Mutations in a nanobody designed against an acyl carrier protein

The target was acyl carrier protein from Thermoflexibacter ruber.

Target sequence: MEQILKEFQKVLTQNFFVKPDAVGYTKSFYEDLKLSESEFVAMIAHTENAFHIQIADNEIPKIRRVRDIVKYINQSQMQ

Starting nanobody, numbered sequentially along the chain: QVQLVESGGGSVQAGGSLRLSCAASGQTSSLAVIGWFRQAPGKEREGVAALYLDDGSTYYADSVKGRFTVSLDNAKNTVYLQMNSLKPEDTALYYCAAKPKDPPRDRRDSANFYWGQGTQVTVSA

Computed backbone of the complex, before any changes:
């Protein structure tokens, strides 16, 4: 979990200049990290590439906070 | 509105140095972060270095850490990227980019960064 969060933080900083120390489990992508809708969509794609996973279209609406995508990554990689 | 104009690109041999400049104009007090992306042919664009304007902290990609330094000249509203110990893999189109403190909530999607036109850096072996 902690390793996944560190790797995910790199996705946010490298692609969107989100401050590394601003990325915490409880932070929302839109309200706290201030991503636009297009940045959120791009973040999903970058995450799929970085973790070698695919996020189903019906799962994307459930991803609102950092913990949601970290949990999804963890579950997908345990397959 | 913010406008960003890059300069300082060029060709240099490996081991050399270049300094890129990004002159910002317009409502620059509205910015939260300003920095540099690069894109090499056939590769995805990647963040290289950033300066966070609230506390002066910096970010560097692992591939450039220790070799590149980002800095700000407030009097000129200009951000610099000092690139030392350049390698052929640093060859790319370098873009200055800046993000506002409070991005418009009702704007669709593409407006979160202001972008410069890009300046080419070529590092030969």
């Amino acid at each position: 979990m902690e390793q996944i969060l560190k790797e995910f933080q790199k996705v946010l900083t490298q692609n969107f200049f989100v401050k590394p120390d601003a990325v915490g489990y409880t932070k929302s992508f839109y309200e706290d990290l201030k991503l636009s809708e297009s940045e959120f969509v791009a973040m999903i794609a970058h995450t799929e590439n970085a973790f070698h996973i695919q996020i189903a279209d019906n799962e994307i609406p459930k991803i609102r906070r950092v913990r949601d995508i970290v949990k999804y990554i963890n579950q997908s990689q345990m397959q | 509105q913010v406008q960003l104009v890059e300069s300082g690109g060029g060709s240099v041999q490996a081991g050399g140095s270049l300094r890129l400049s990004c002159a910002a104009s317009g409502q620059t007090s509205s910015l939260a972060v300003i920095g540099w992306f690069r894109q090499a042919p056939g590769k995805e664009r990647e963040g290289v270095a950033a300066l966070y304007l609230d506390d002066g902290s910096t970010y560097y990609a692992d591939s450039v850490k220790g070799r590149f330094t980002v800095s700000l000249d407030n009097a000129k509203n200009t951000v610099y990227l000092q690139m030392n110990s350049l390698k052929p893999e640093d060859t790319a189109l370098y873009y200055c980019a800046a993000k506002p403190k409070d991005p418009p909530r009702d704007r669709r999607d593409s407006a979160n960064f202001y972008w410069g036109q890009g300046t080419q850096v070529t590092v030969s072996a």

All structures and effects on binding were predicted by computation rather than measured.

Step 1. D55S/N112F was predicted to be deleterious. In CDR2, S55 gave up the aspartate's salt bridge to target K19. In CDR3, N112 had hydrogen-bonded to target E39 and the K34 backbone, whereas the phenylalanine lay against target A42 in a different binding pose. The two effects could not be separated, and the starting sequence remained the working design.

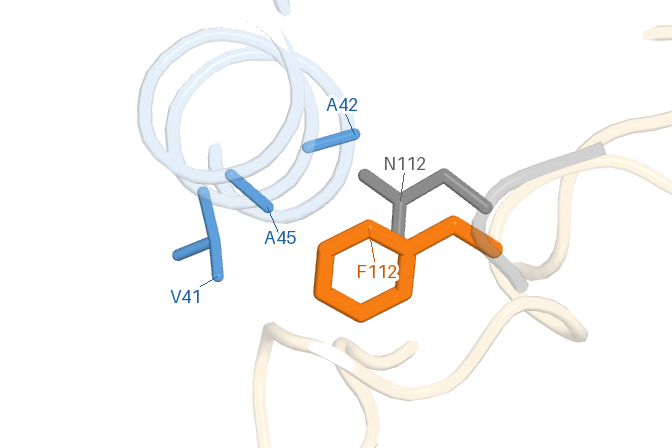
N112F near target V41, A42 and A45, with the old binder laid onto the new pose (old side chain gray, new orange, target residues blue). Here and below, any dashes link polar atoms that lie close in one sampled model; the text counts only contacts that most of the models share.

Step 2. G35Y, in CDR1, caused a large predicted loss. G35 had only grazed target F17, and with tyrosine the nanobody could not be placed reliably on the target. Glycine has no side chain, so it probably left room that the F17 ring needed.

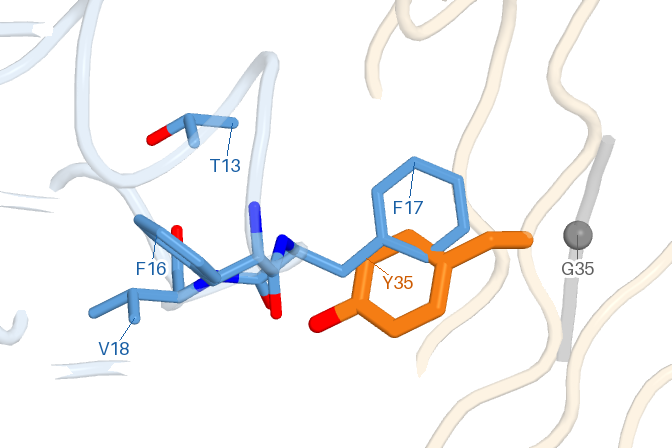
G35Y laid onto the earlier pose, with target T13, F16, F17 and V18.

Step 3. With G35M/D102F, computed binding went down sharply. G35 had made slight contact with target F17, as had D102 of CDR3 with target K34, and the variant had no dependable pose. Crowding at position 35 would agree with step 2, although D102F may have contributed.

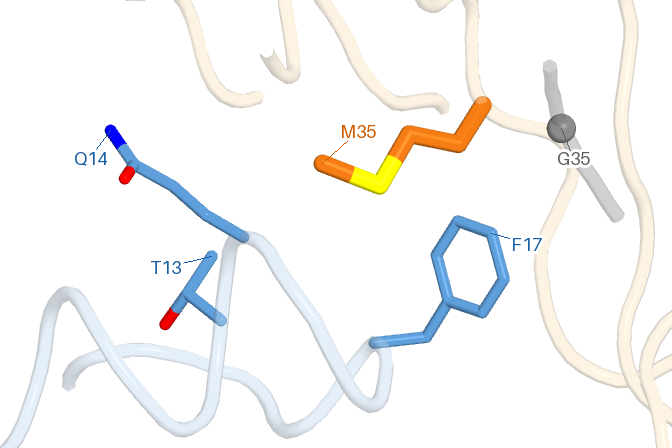
G35M with target T13, Q14 and F17.

Step 4. The CDR2 pair D55E/Y59I weakened predicted binding. E55 preserved the salt bridge to target K19. Y59 had rested on target T13, Q14 and F17, while I59 reached T13 and P20, and binder Y52 added a hydrogen bond to the target V18 backbone. With the charge pair intact, loss of the broad aromatic surface seemed the likelier cause, but it was not isolated.

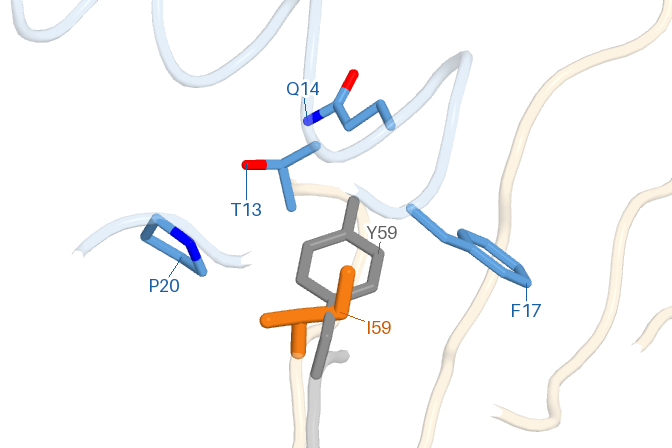
Y59I with target T13, Q14, F17 and P20.

Step 5. After F113Y, in CDR3, the modelled interface deteriorated. F113 had nestled against target F16 and F17. The tyrosine contacted F16 and E39 instead and hydrogen-bonded to the F16 backbone, while binder K99 and N112 lost their bonds to the backbones of target F16 and K34. The added hydroxyl apparently displaced existing interactions to satisfy its own polarity.

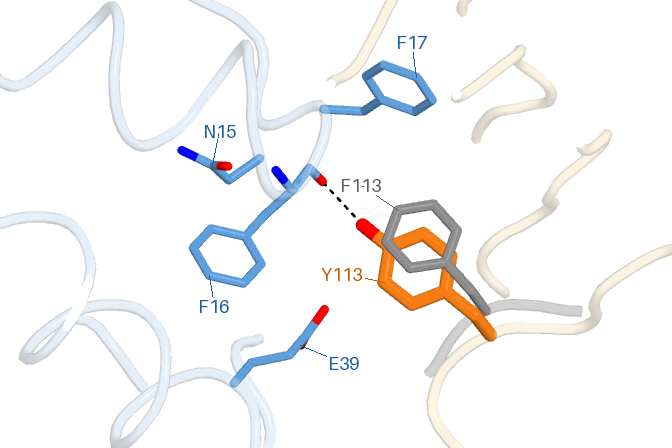
F113Y with target N15, F16, F17 and E39.

Step 6. K99Y/S110R, both in CDR3, was predicted to be neutral. K99 had formed a salt bridge with target E39 and a hydrogen bond to the F16 backbone. In a changed pose, Y99 bonded to the target N15 backbone and lay against F16, F17 and E39, perhaps offsetting the lost charge pair. S110 had brushed target S38, and R110 found no lasting partner. Neither mutation was kept.

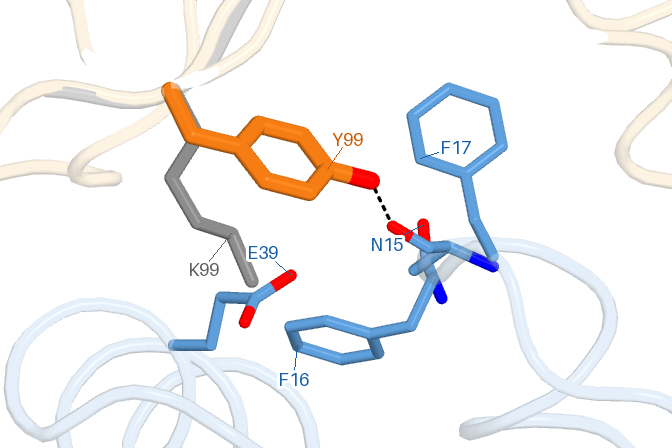
K99Y with target N15, F16, F17 and E39, the old binder laid onto the new pose.

Step 7. A50P/Y52L, in CDR2, gave a predicted loss. P50 kept the alanine's contact with target F17 and added T13 and Q14. Y52 had covered target F17 and K19 and hydrogen-bonded to the F17 backbone, but leucine, lacking both ring and hydroxyl, only skimmed T13 and P20. Binder D55 lost its salt bridge, and the backbone bond from binder G47 moved from target Q14 to N15. The new contacts evidently did not compensate.

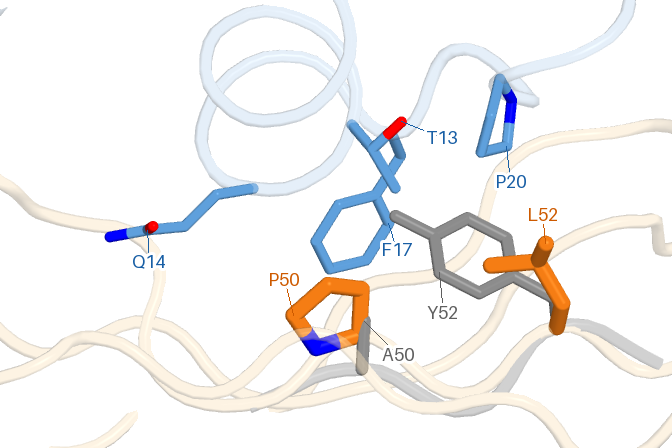
A50P/Y52L with target T13, Q14, F17 and P20, the old binder laid onto the new pose.

Step 8. Predicted binding was much weaker with Y52H/F113L. The nanobody adopted another pose, in which H52 retained none of the tyrosine's hold on target F17 and K19. L113 still met target F17 but no longer F16. Losing Y52 plausibly mattered, as in step 7, though neither mutation was tested alone.

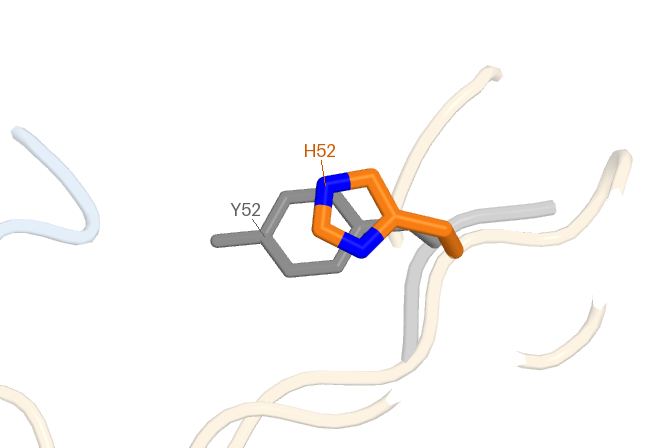
Y52H, with the old binder laid onto the new pose and no target residue near enough to draw.

Step 9. V33R/Y52F was predicted to be strongly deleterious. Both V33, in CDR1, and Y52 had lain against target F17, and no reliable complex was obtained for the variant. A long, charged side chain beside that ring, removal of the tyrosine hydroxyl, or both could have been responsible.

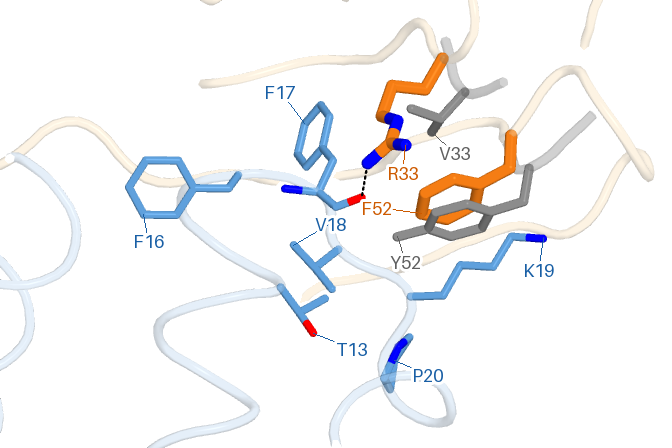
V33R/Y52F with target T13, F16, F17, V18, K19 and P20.

Step 10. D54E/Y59R, in CDR2, made the modelled interface deteriorate markedly. Although still acidic, E54 did not maintain the salt bridge to target K19. R59 exchanged the tyrosine's packing for a hydrogen bond to the target F17 backbone. The pose shifted, and binder G47, Y52 and K99 lost their bonds to the target backbone, suggesting that those bonds required precise alignment.

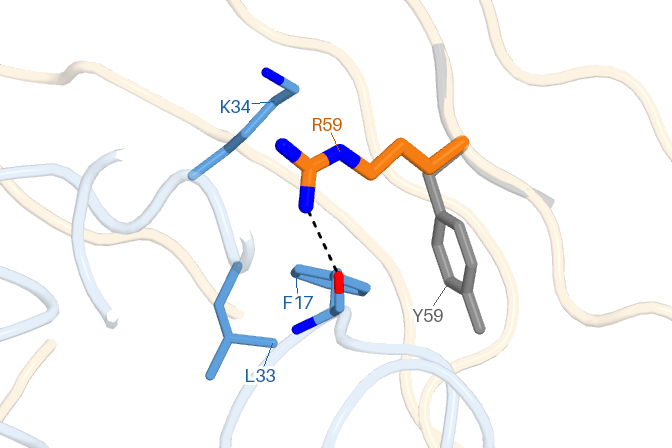
Y59R with target F17, L33 and K34, the old binder laid onto the new pose.

Step 11. G35T/Y59F brought a large predicted loss. Both original residues had bordered target F17, and the variant could not be positioned with confidence. Y59F removed only a hydroxyl, so the result hinted that even threonine was too bulky at position 35, without establishing it.

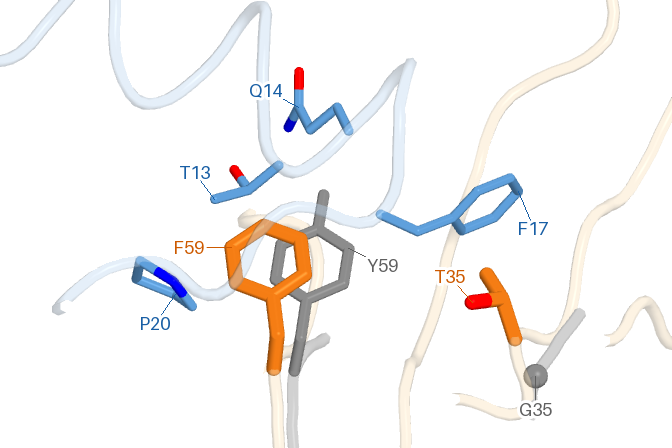
G35T/Y59F with target T13, Q14, F17 and P20.

Step 12. D109S, in CDR3, left computed binding essentially unchanged. The aspartate had leaned on target S38, and the serine only lightly touched S36 and S38. The carboxylate therefore seemed to contribute little in this background. The working design retained D109.

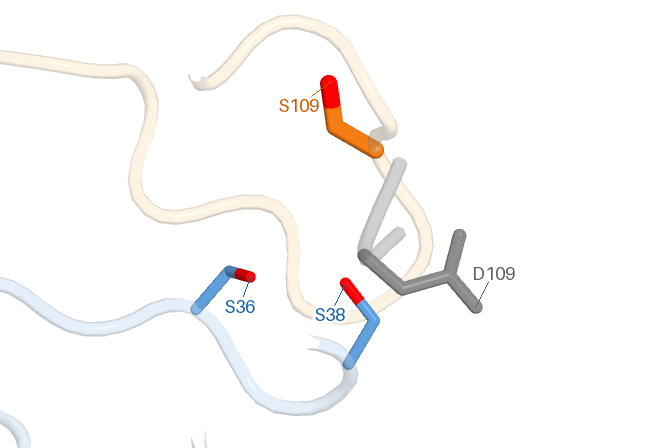
D109S with target S36 and S38.

Step 13. N112L was predicted to be neutral. Leucine stayed against target E39 but lost the asparagine's contact with S36 and its hydrogen bonds to E39 and the K34 backbone. Such bonds may bring little net benefit when they compete with water. The mutation was not carried forward.

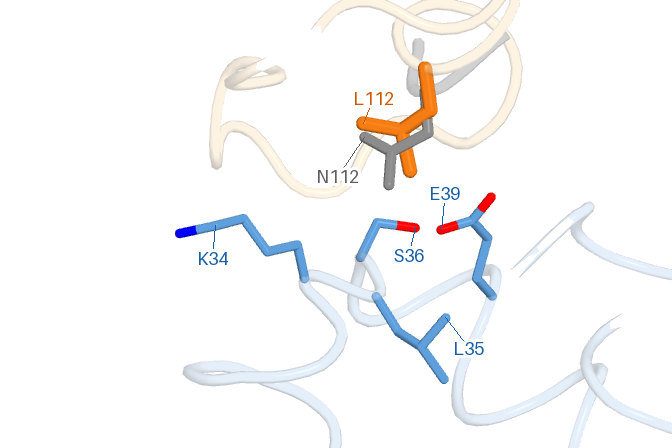
N112L with target K34, L35, S36 and E39.

Step 14. F113M produced a predicted gain and entered the working design. Methionine contacted target F17, where phenylalanine had met both F16 and F17, and binder Y59 also lost touch with F17. These contacts did not explain the gain. A flexible, unbranched nonpolar chain may simply have fitted more comfortably beside the target ring.

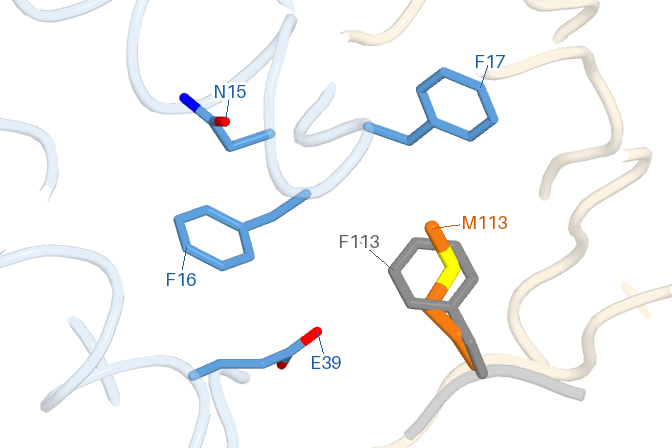
F113M with target N15, F16, F17 and E39.

Step 15. With K99R/A111S, in CDR3, computed binding went up, and both mutations were kept. Arginine preserved the lysine's links to target E39 and the F16 backbone and also bonded to the K34 backbone, consistent with its broader array of hydrogen-bond donors. A111 had grazed target S38, whereas S111 hydrogen-bonded to E39, as did the backbone of binder N112. Together these gains apparently outweighed the loss of the E46 hydrogen bond to target Q14, the Y52 contact with target P20 and the D62 salt bridge to target K10.

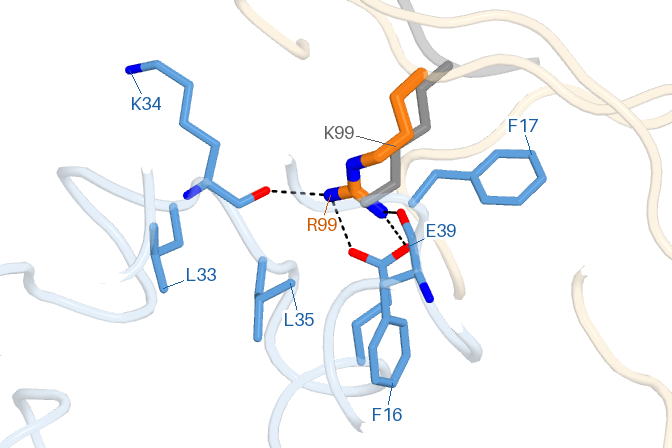
K99R with target F16, F17, L33, K34, L35 and E39.

Step 16. S110T/S111G was predicted to be beneficial and joined the working design. The backbone bond from S110 to target S38 and the bond from S111 to target E39 both gave way to slight contacts. However, binder D109 gained hydrogen bonds to target S36 and the E37 backbone, and binder Y59 settled against target Q14. The pair may have reshaped CDR3 to seat D109 better, perhaps helped by glycine's backbone freedom.

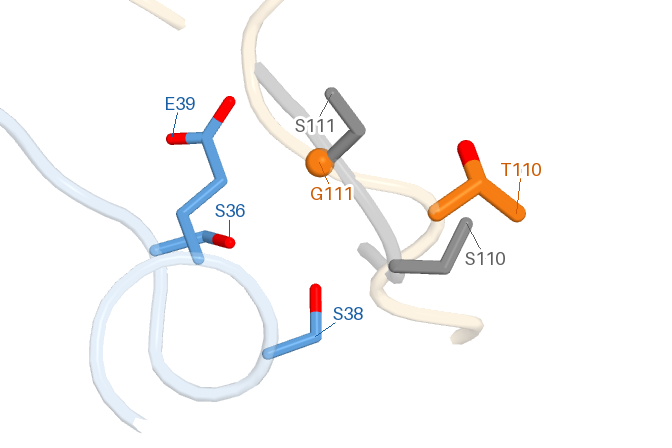
S110T/S111G with target S36, S38 and E39.

Step 17. D109Y/N112R made predicted binding much weaker and was discarded. D109 had hydrogen-bonded along target S36, E37 and S38, despite the nearby negative charge of E37, while tyrosine made no stable contact. R112 lost the asparagine's bonds and only brushed target S36 and E39. Binder R99 and D102 also lost their links to target K34, and new packing on target F16 and Y30 did not make up the difference. Aspartate is well suited to capping the start of a helix, as it appeared to do here, but either mutation could have driven the loss.

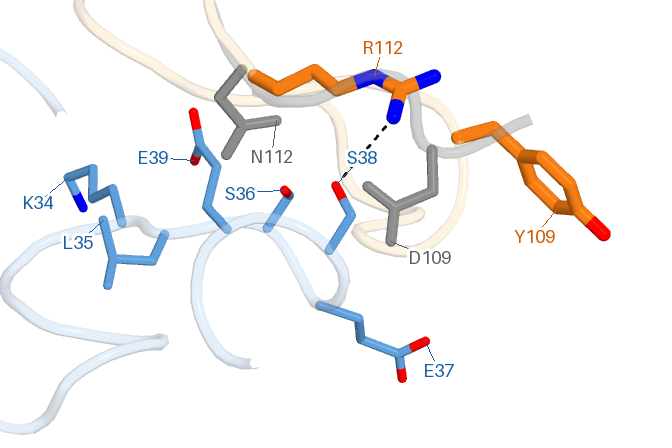
D109Y/N112R with target K34, L35, S36, E37, S38 and E39.

The best design was that of step 16, carrying K99R/S110T/A111G/F113M relative to the start. Its predicted binding was far stronger than that of the starting nanobody, and its interface was modelled with confidence.

Final sequence: QVQLVESGGGSVQAGGSLRLSCAASGQTSSLAVIGWFRQAPGKEREGVAALYLDDGSTYYADSVKGRFTVSLDNAKNTVYLQMNSLKPEDTALYYCAARPKDPPRDRRDTGNMYWGQGTQVTVSA

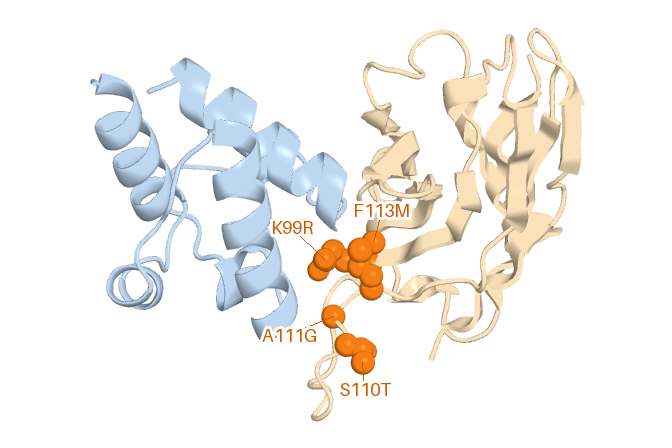
The final complex, with the target pale blue, the binder pale orange and side chains that differ from the start as orange spheres.

The predictions favored a binder that surrounded target F17 with nonpolar and aromatic side chains, here V33, F37, A50, Y52 and M113, and left space with glycine at position 35. At 113, methionine was preferred to phenylalanine, and phenylalanine to tyrosine. On one flank, the favored interface placed Y59 against target T13 and Q14, bonded the G47 backbone to that of target Q14, and paired the acidic D54 and D55 with target K19. On the other, it used R99 to bridge target E39 and the backbones of F16 and K34, D102 to pair with target K34, and compact residues at 109 to 112 to follow target S36 to E39.

The predictions argued against bulk at binder position 35 and an added hydroxyl at 113. They also disfavored every variant that replaced Y52 or Y59, or that put an aromatic residue or arginine at 109 or 112, although those mutations were only tested in pairs.